# Interface variants of a minibinder against a bacterial cupin protein

The target is a bacterial mannose-6-phosphate isomerase-like protein of the cupin superfamily.

Target sequence: MIKDNNSFVSETRENMKGGKGSVTLQHYFSKAEFGGQHIRVCAKLIIPPGASIGLHDHTGEDEVYIVLKGNGRVTDDGVVRDIHVGDAVLTGLGKSHGVECIGEETLEIMALVVTY

Starting minibinder sequence: GLSDGEKAAEVRKRVEEVIAHVRRAYERHKDYFKAKGYTLEQFMGYVKDDIADHVLPDEELKNYVERNKGMQKEIAEKILALAKELLNN

Here is the predicted structure of the unmutated complex.
């Protein structure tokens, strides 16, 4: 299955996971399109300046972030660190993360959630 | 598939599981939430998104909720009630 860059299903979440502002999720594929497998989320997260995803946990699942554009500040298992294009974050095993856009460029992250 | 009565029961069950999960997560991170000074809207976003991520990935249940305004209202009332509980705790 191949999708054009402009055909992705989008949703916008206000105060995502308790964060600030609005975050847009562009779903590359829906959960149903994976044949009912363990991929719960396969999406691009669009986090404009001033916006964030609040601290939340991942139990029974892993989440990968890969930075595609812009710069972010991640909190991952209590460790705060800036992330840049090409950086990757893995959170799972009941641990928590959150992320905020830093600077003037919109932060774009590829997010993949895999259930155990 | 499930009947509408069975879908309603399953949605309610999963929403209660999320509420219990959110309460445990809040206690684990209470100092963080208090230090950040979460508003009611931020707590509502926290609860709402946890429900969306753990109840609505089931397409049959998602479609049921989208068509059922009574269930939508019930879920919205539970989100607000839990968010107020977290704000005041």
């Amino acid at each position: 299955m191949i999708k054009d860059n402009n055909s992705f299903v989008s949703e916008t979440r206000e105060n995502m996971k308790g964060g600030k502002g609005s975050v847009t999720l562009q779903h590359y594929f829906s959960k149903a399109e994976f044949g009912g497998q363990h991929i719960r989320v396969c999406a691009k997260l669009i986090i404009p300046p001033g916006a964030s995803i609040g601290l939340h946990d991942h139990t029974g699942e892993d989440e990968v972030y890969i930075v595609l554009k812009g710069n972010g500040r991640v909190t991952d298992d209590g460790v705060v660190r800036d992330i840049h294009v090409g950086d990757a974050v893995l959170t799972g095993l009941g641990k928590s993360h959150g992320v905020e856009c830093i600077g003037e460029e919109t932060l774009e992250i590829m997010a993949l959630v895999v259930t155990y | 598939g499930l009947s509408d009565g069975e879908k309603a029961a399953e949605v309610r069950k999963r929403v209660e599981e999320v509420i219990a999960h959110v309460r445990r997560a809040y206690e684990r991170h209470k100092d963080y939430f208090k230090a950040k000074g979460y508003t009611l809207e931020q707590f509502m976003g926290y609860v709402k998104d946890d429900i969306a991520d753990h109840v609505l990935p089931d397409e049959e249940l998602k479609n049921y909720v989208e068509r059922n305004k009574g269930m939508q209202k019930e879920i919205a009332e539970k989100i607000l009630a839990l968010a107020k509980e977290l704000l005041n705790n």

All structures and outcomes below are computed predictions of the interface, untested by experiment.

1. K48Y, in the binder's second helix, is predicted to destabilize the complex strongly relative to the starting design. The lysine only grazes target E14, yet with tyrosine the binder cannot be placed reliably on the target. Losing a positive charge near the glutamate or adding a bulky ring may matter, but so faint a contact does not explain the size of the effect. The starting design remains the parent, the best design so far, on which the next variant is built.

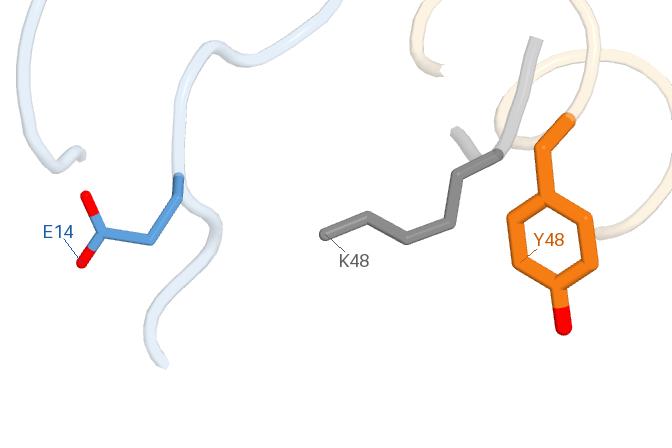
The K48Y edit near target E14, with the old side chain in gray, the new one in orange and the target in blue. Each close-up shows one of several predicted models, with close polar atoms joined by dashes; only those that persist from model to model count as bonds in the text.

2. D49K is strongly disfavored by the calculation. The parent's aspartate, on helix 2, rests against target loop residues M16 and K17 and hydrogen bonds to the K17 backbone, whereas the variant has no dependable binding mode. A longer, positively charged side chain probably crowds this loop and repels the target lysine.

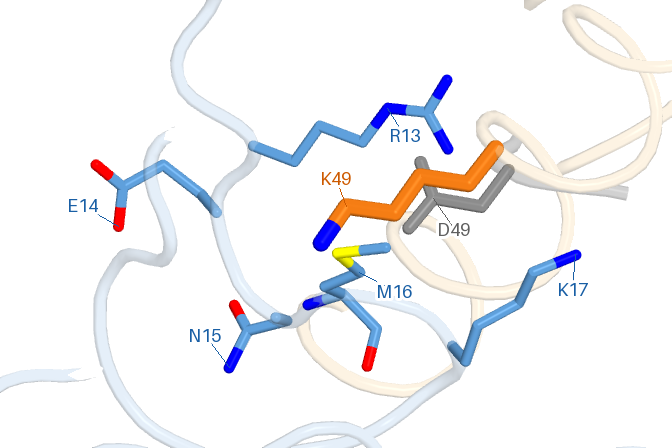
D49K, with the variant superimposed on the parent's pose, beside target R13, E14, N15, M16 and K17.

3. D49S is predicted to stabilize the complex. Serine gives up the contact with target M16 but still touches K17 and keeps the hydrogen bond to its backbone. This suggests that a short polar side chain suits the site and that a negative charge is not required. The variant becomes the parent.

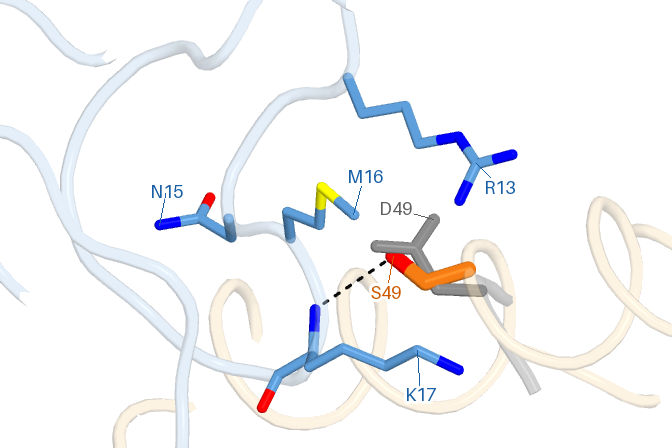
D49S with target R13, N15, M16 and K17.

4. Y46T, also on helix 2, is heavily disfavored by the calculation. Both residues contact target K17, and threonine even adds a hydrogen bond to the backbone of target G18, so the contacts alone do not account for the result. One possibility is that the aromatic ring covers the lysine's aliphatic chain in a way that a small side chain cannot. Y46 is retained.

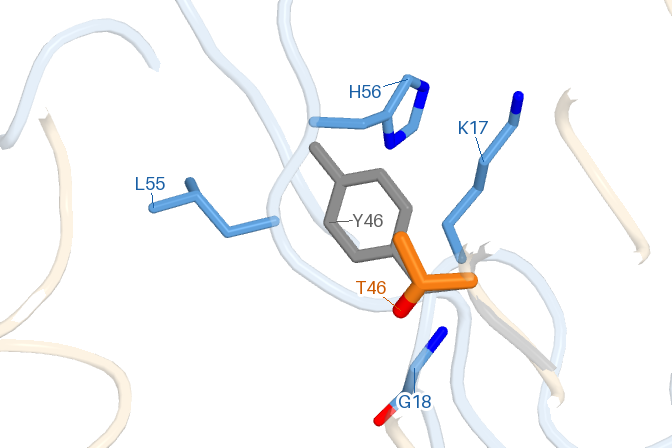
Y46T among target residues K17, G18, L55 and H56.

5. Y38S and D50E together are predicted to destabilize the complex markedly. From a binder loop, Y38 lies against target G18 and hydrogen bonds to its backbone, while serine makes no lasting contact. At binder position 50, either acid forms a salt bridge with target K17. The loss of the tyrosine's reach is the likelier cause, although the variant does not separate the edits, and neither is kept.

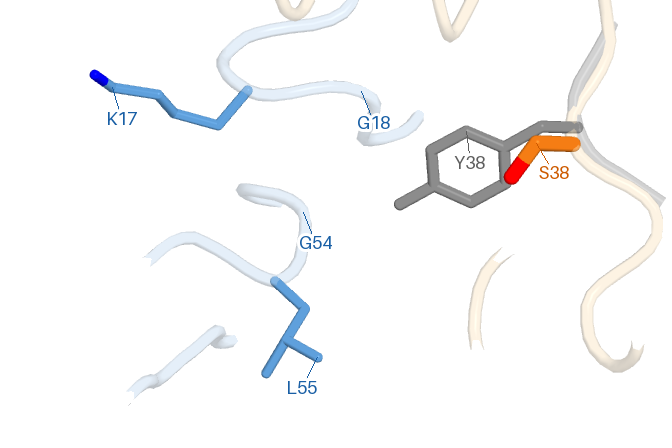
Y38S with target K17, G18, G54 and L55.

6. The pairing of G45R with S49V is strongly disfavored by the calculation. In the parent, G45 of helix 2 skims target E14, N15, K17 and G18, and S49 hydrogen bonds to the K17 backbone. The variant cannot be positioned with confidence. Arginine may not fit where glycine lets the helix approach the loop, and valine puts a branched, nonpolar group at a polar site, so either edit could be responsible.

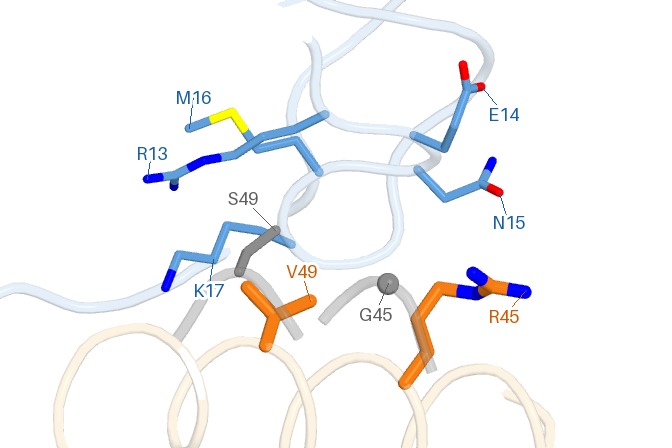
S49V and G45R beside target residues R13 through K17.

7. Q42E with G45R is predicted to destabilize the complex severely. Binder Q42, on helix 2, contacts target G18 and hydrogen bonds to its backbone, but no reliable arrangement emerges for the variant. Glutamate lacks the amide's hydrogen bond donor, which may matter here. The presence of G45R in both this variant and the previous one points toward crowding at position 45, without isolating it.

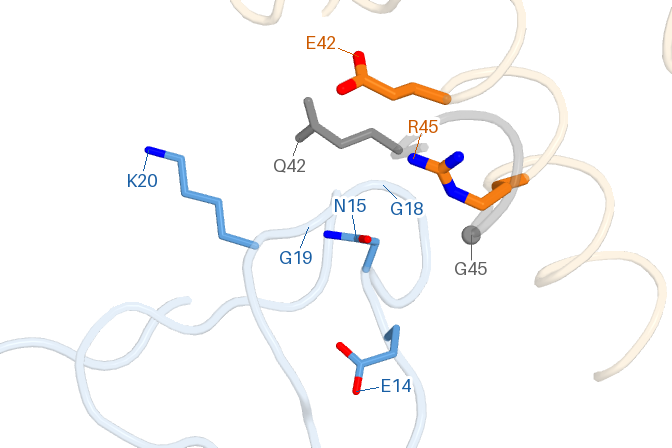
Q42E and G45R with target E14, N15, G18, G19 and K20.

8. Y38N combined with Q42L is disfavored by the calculation. Both parent residues hydrogen bond to the backbone of target G18. After the edits, leucine still touches G18 but has no polar group on its side chain, and asparagine has no persistent partner on the target. Because glycine offers little besides its backbone, losing these bonds plausibly loosens the hold on the loop. The parent is unchanged.

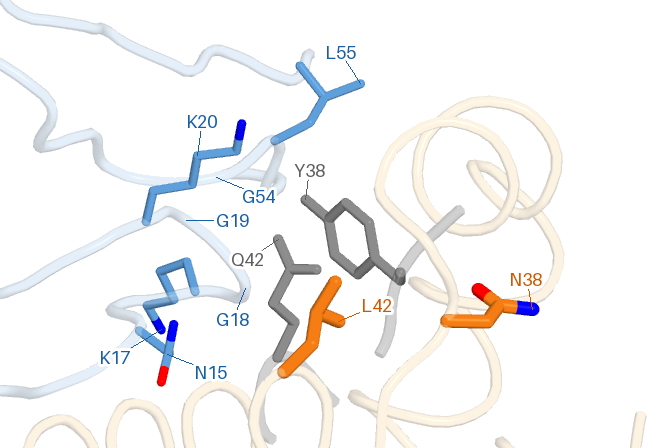
Q42L and Y38N with target residues including N15, K17, G18 and L55.

9. Y32R and H54F are jointly predicted to destabilize the complex by a wide margin. On helix 1, arginine preserves the tyrosine's contact with target L55. On helix 2, histidine lightly brushes target R40 and E61, and phenylalanine brushes only R40. These small changes do not explain so large an effect, though a flexible, charged side chain may cover a leucine less well than a ring does. Both edits are dropped.

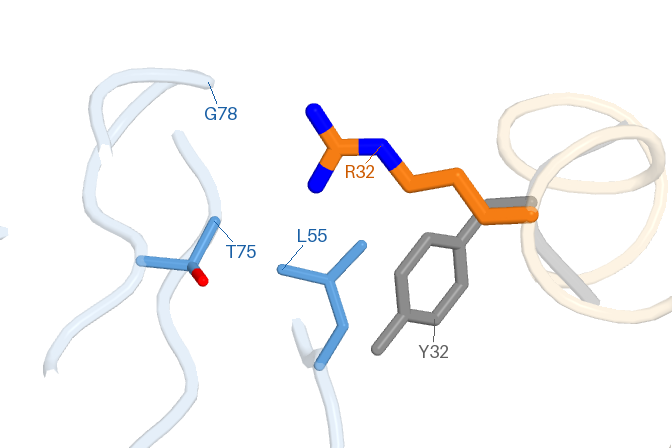
Y32R near target L55, T75 and G78.

10. E41Q with D50E is favored by the calculation. Binder E41, on helix 2, hardly reaches target N15, whereas glutamine rests against it and forms a hydrogen bond. E50 maintains the salt bridge with target K17 and now also lies against that residue, perhaps helped by its extra methylene. Either edit may supply the gain, and both enter the parent. The tolerance of D50E here also points to Y38S as the liability in variant 5.

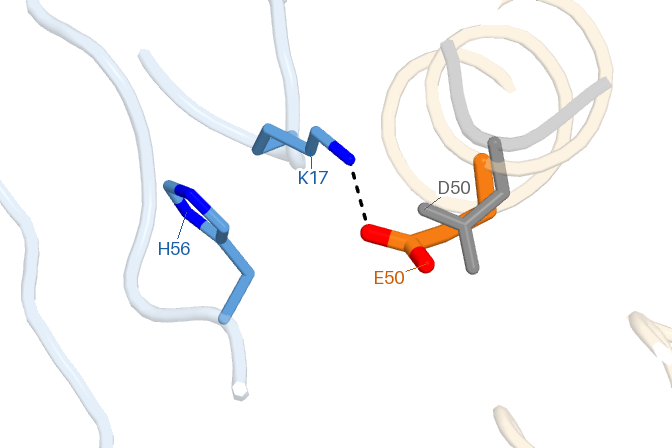
D50E with target K17 and H56.

11. F43W together with S49D is predicted to stabilize the complex. Neither aromatic residue at position 43 of helix 2 makes sustained contact with the target, so any effect of tryptophan is presumably indirect. The restored D49 regains contact with target M16 and keeps the interactions with K17. Since serine is preferred in variant 3, the gain cannot simply be assigned to aspartate: it may come from W43, or the preference at 49 may depend on neighbors such as E50. Both edits are carried forward.

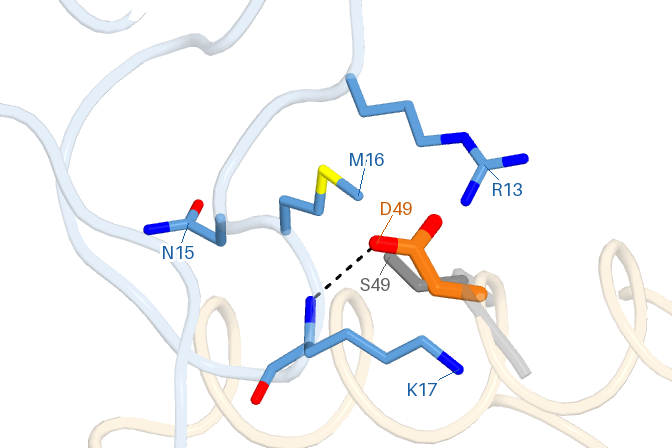
S49D beside target R13, N15, M16 and K17.

12. H21Y and R28L, both on helix 1, leave the predicted stability essentially unchanged. Binder R28 forms a salt bridge with target D57 and a hydrogen bond to the backbone of G94, while leucine retains only a glancing contact with D57. Meanwhile H21, which in this parent only skirts target D57 and T59, gives way to a tyrosine that hydrogen bonds to the D57 backbone. A gain may offset a loss, or neither may matter much. The parent stands.

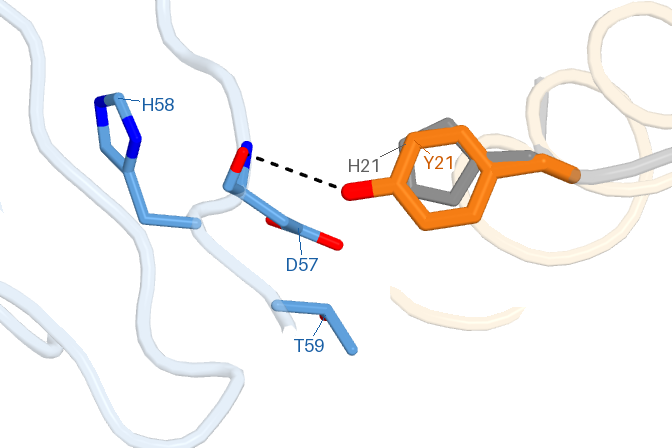
H21Y with target D57, H58 and T59.

13. Y38F plus Q42F is strongly disfavored by the calculation. Both phenylalanines contact target G18, and F42 also reaches N15, but the glutamine's hydrogen bond to the G18 backbone is gone. Elsewhere, binder D49 loses its contacts with target M16 and K17, including the backbone hydrogen bond, while binder H21 and A25 gain contacts with target D57. The binder appears to shift, and the new helix 1 contacts seem not to compensate for a poorer grip on the loop.

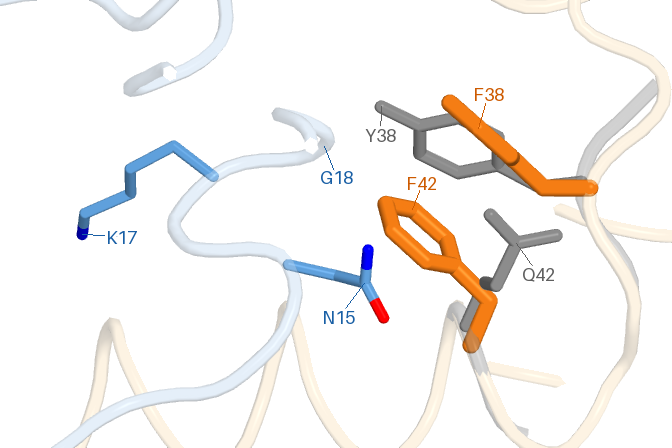
Q42F and Y38F, with the parent binder superimposed on the variant's pose, near target N15, K17 and G18.

14. D49I with E50Q is predicted to destabilize the complex greatly. Both parent acids engage target K17, D49 through its backbone and E50 through a salt bridge, and the variant has no well-defined placement. Together the edits remove the negative charges from this pair and put a branched hydrophobic group against the loop. Either change could contribute, and neither is adopted.

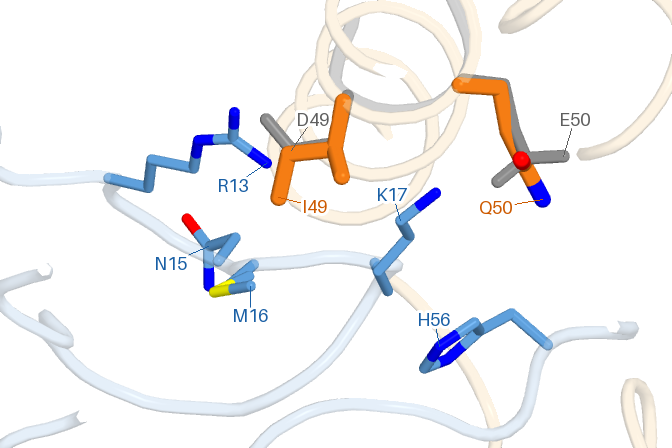
D49I and E50Q, overlaid on the parent's pose, with target R13, N15, M16, K17 and H56.

15. D49R is sharply disfavored by the calculation. Aspartate fits against target M16 and K17, but with arginine no trustworthy bound structure is obtained. The result echoes D49K in a different parent and supports the inference that a long cationic side chain is ill suited to a site next to target K17.

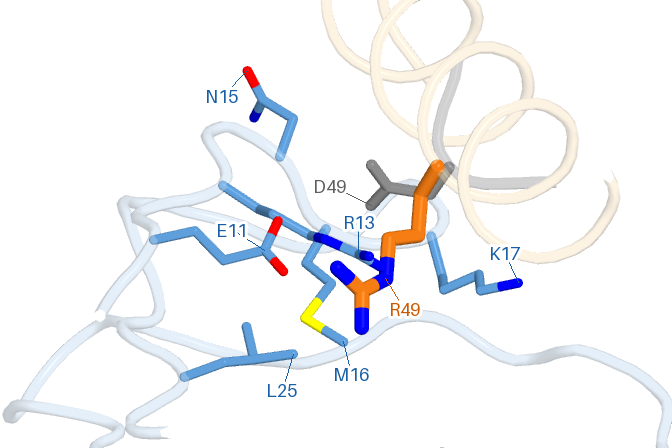
D49R, overlaid on the parent's pose, with target E11, R13, N15, M16, K17 and L25.

16. H29W with Y38T is predicted to destabilize the complex. On helix 1, tryptophan keeps the histidine's contact with target L55 and exchanges a hydrogen bond to D57 for one to S96, which it also touches. Threonine loses the tyrosine's contact with target G18. In addition, binder H21 gains a hydrogen bond to target D57, and binder E50 no longer lies against target K17. The result resembles those of the other variants that shorten Y38, although H29W may share the responsibility. The parent is retained.

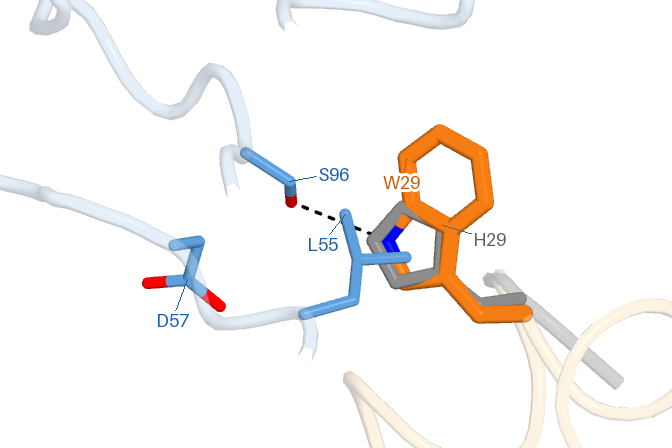
H29W with target L55, D57 and S96.

The best design of the series is variant 11, which differs from the start by E41Q, F43W and D50E, position 49 having returned to aspartate. The calculation strongly favors it over the starting design, and its interface is predicted with confidence.

Final minibinder sequence: GLSDGEKAAEVRKRVEEVIAHVRRAYERHKDYFKAKGYTLQQWMGYVKDEIADHVLPDEELKNYVERNKGMQKEIAEKILALAKELLNN

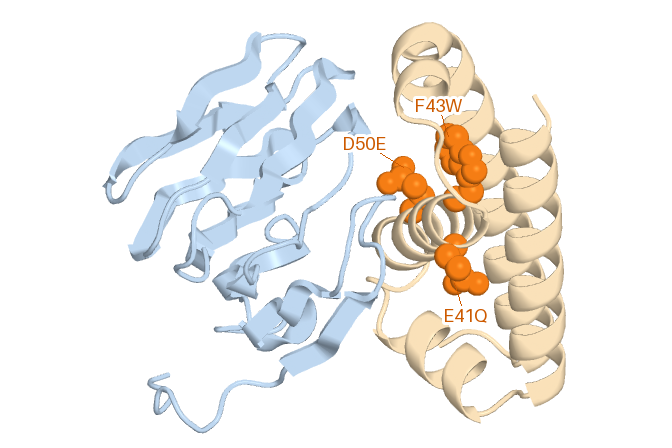
The final complex, with the target in pale blue, the binder in pale orange and the side chains that differ from the start as orange spheres.

The predictions favor a binder that closely surrounds the target loop at M16, K17 and G18. Around target K17, they favor tyrosine at binder position 46, a short polar residue (aspartate or serine) at 49 and an acid at 50, glutamate in the best design. Target G18 is best served by Y38 and by Q42, whose amide bonds to its backbone. Binder D53 forms salt bridges with target R13, K17 and R40, and binder P57 rests on target K31 and R40, although neither position is varied. On helix 1, H29 and Y32 cover target L55 and R28 pairs with target D57, a salt bridge that appears dispensable when Y21 is present. Binder Q41 and W43 belong to favored pairs of edits, but neither is among the final interface contacts.

The predictions argue most directly against lysine or arginine at binder position 49, threonine at 46 and tyrosine at 48. With less certainty, because the edits come in pairs, they also discourage short side chains at 38, hydrophobic or acidic replacements for Q42, arginine in place of G45, branched hydrophobic residues at 49, a neutral residue at 50, and Y32R combined with H54F.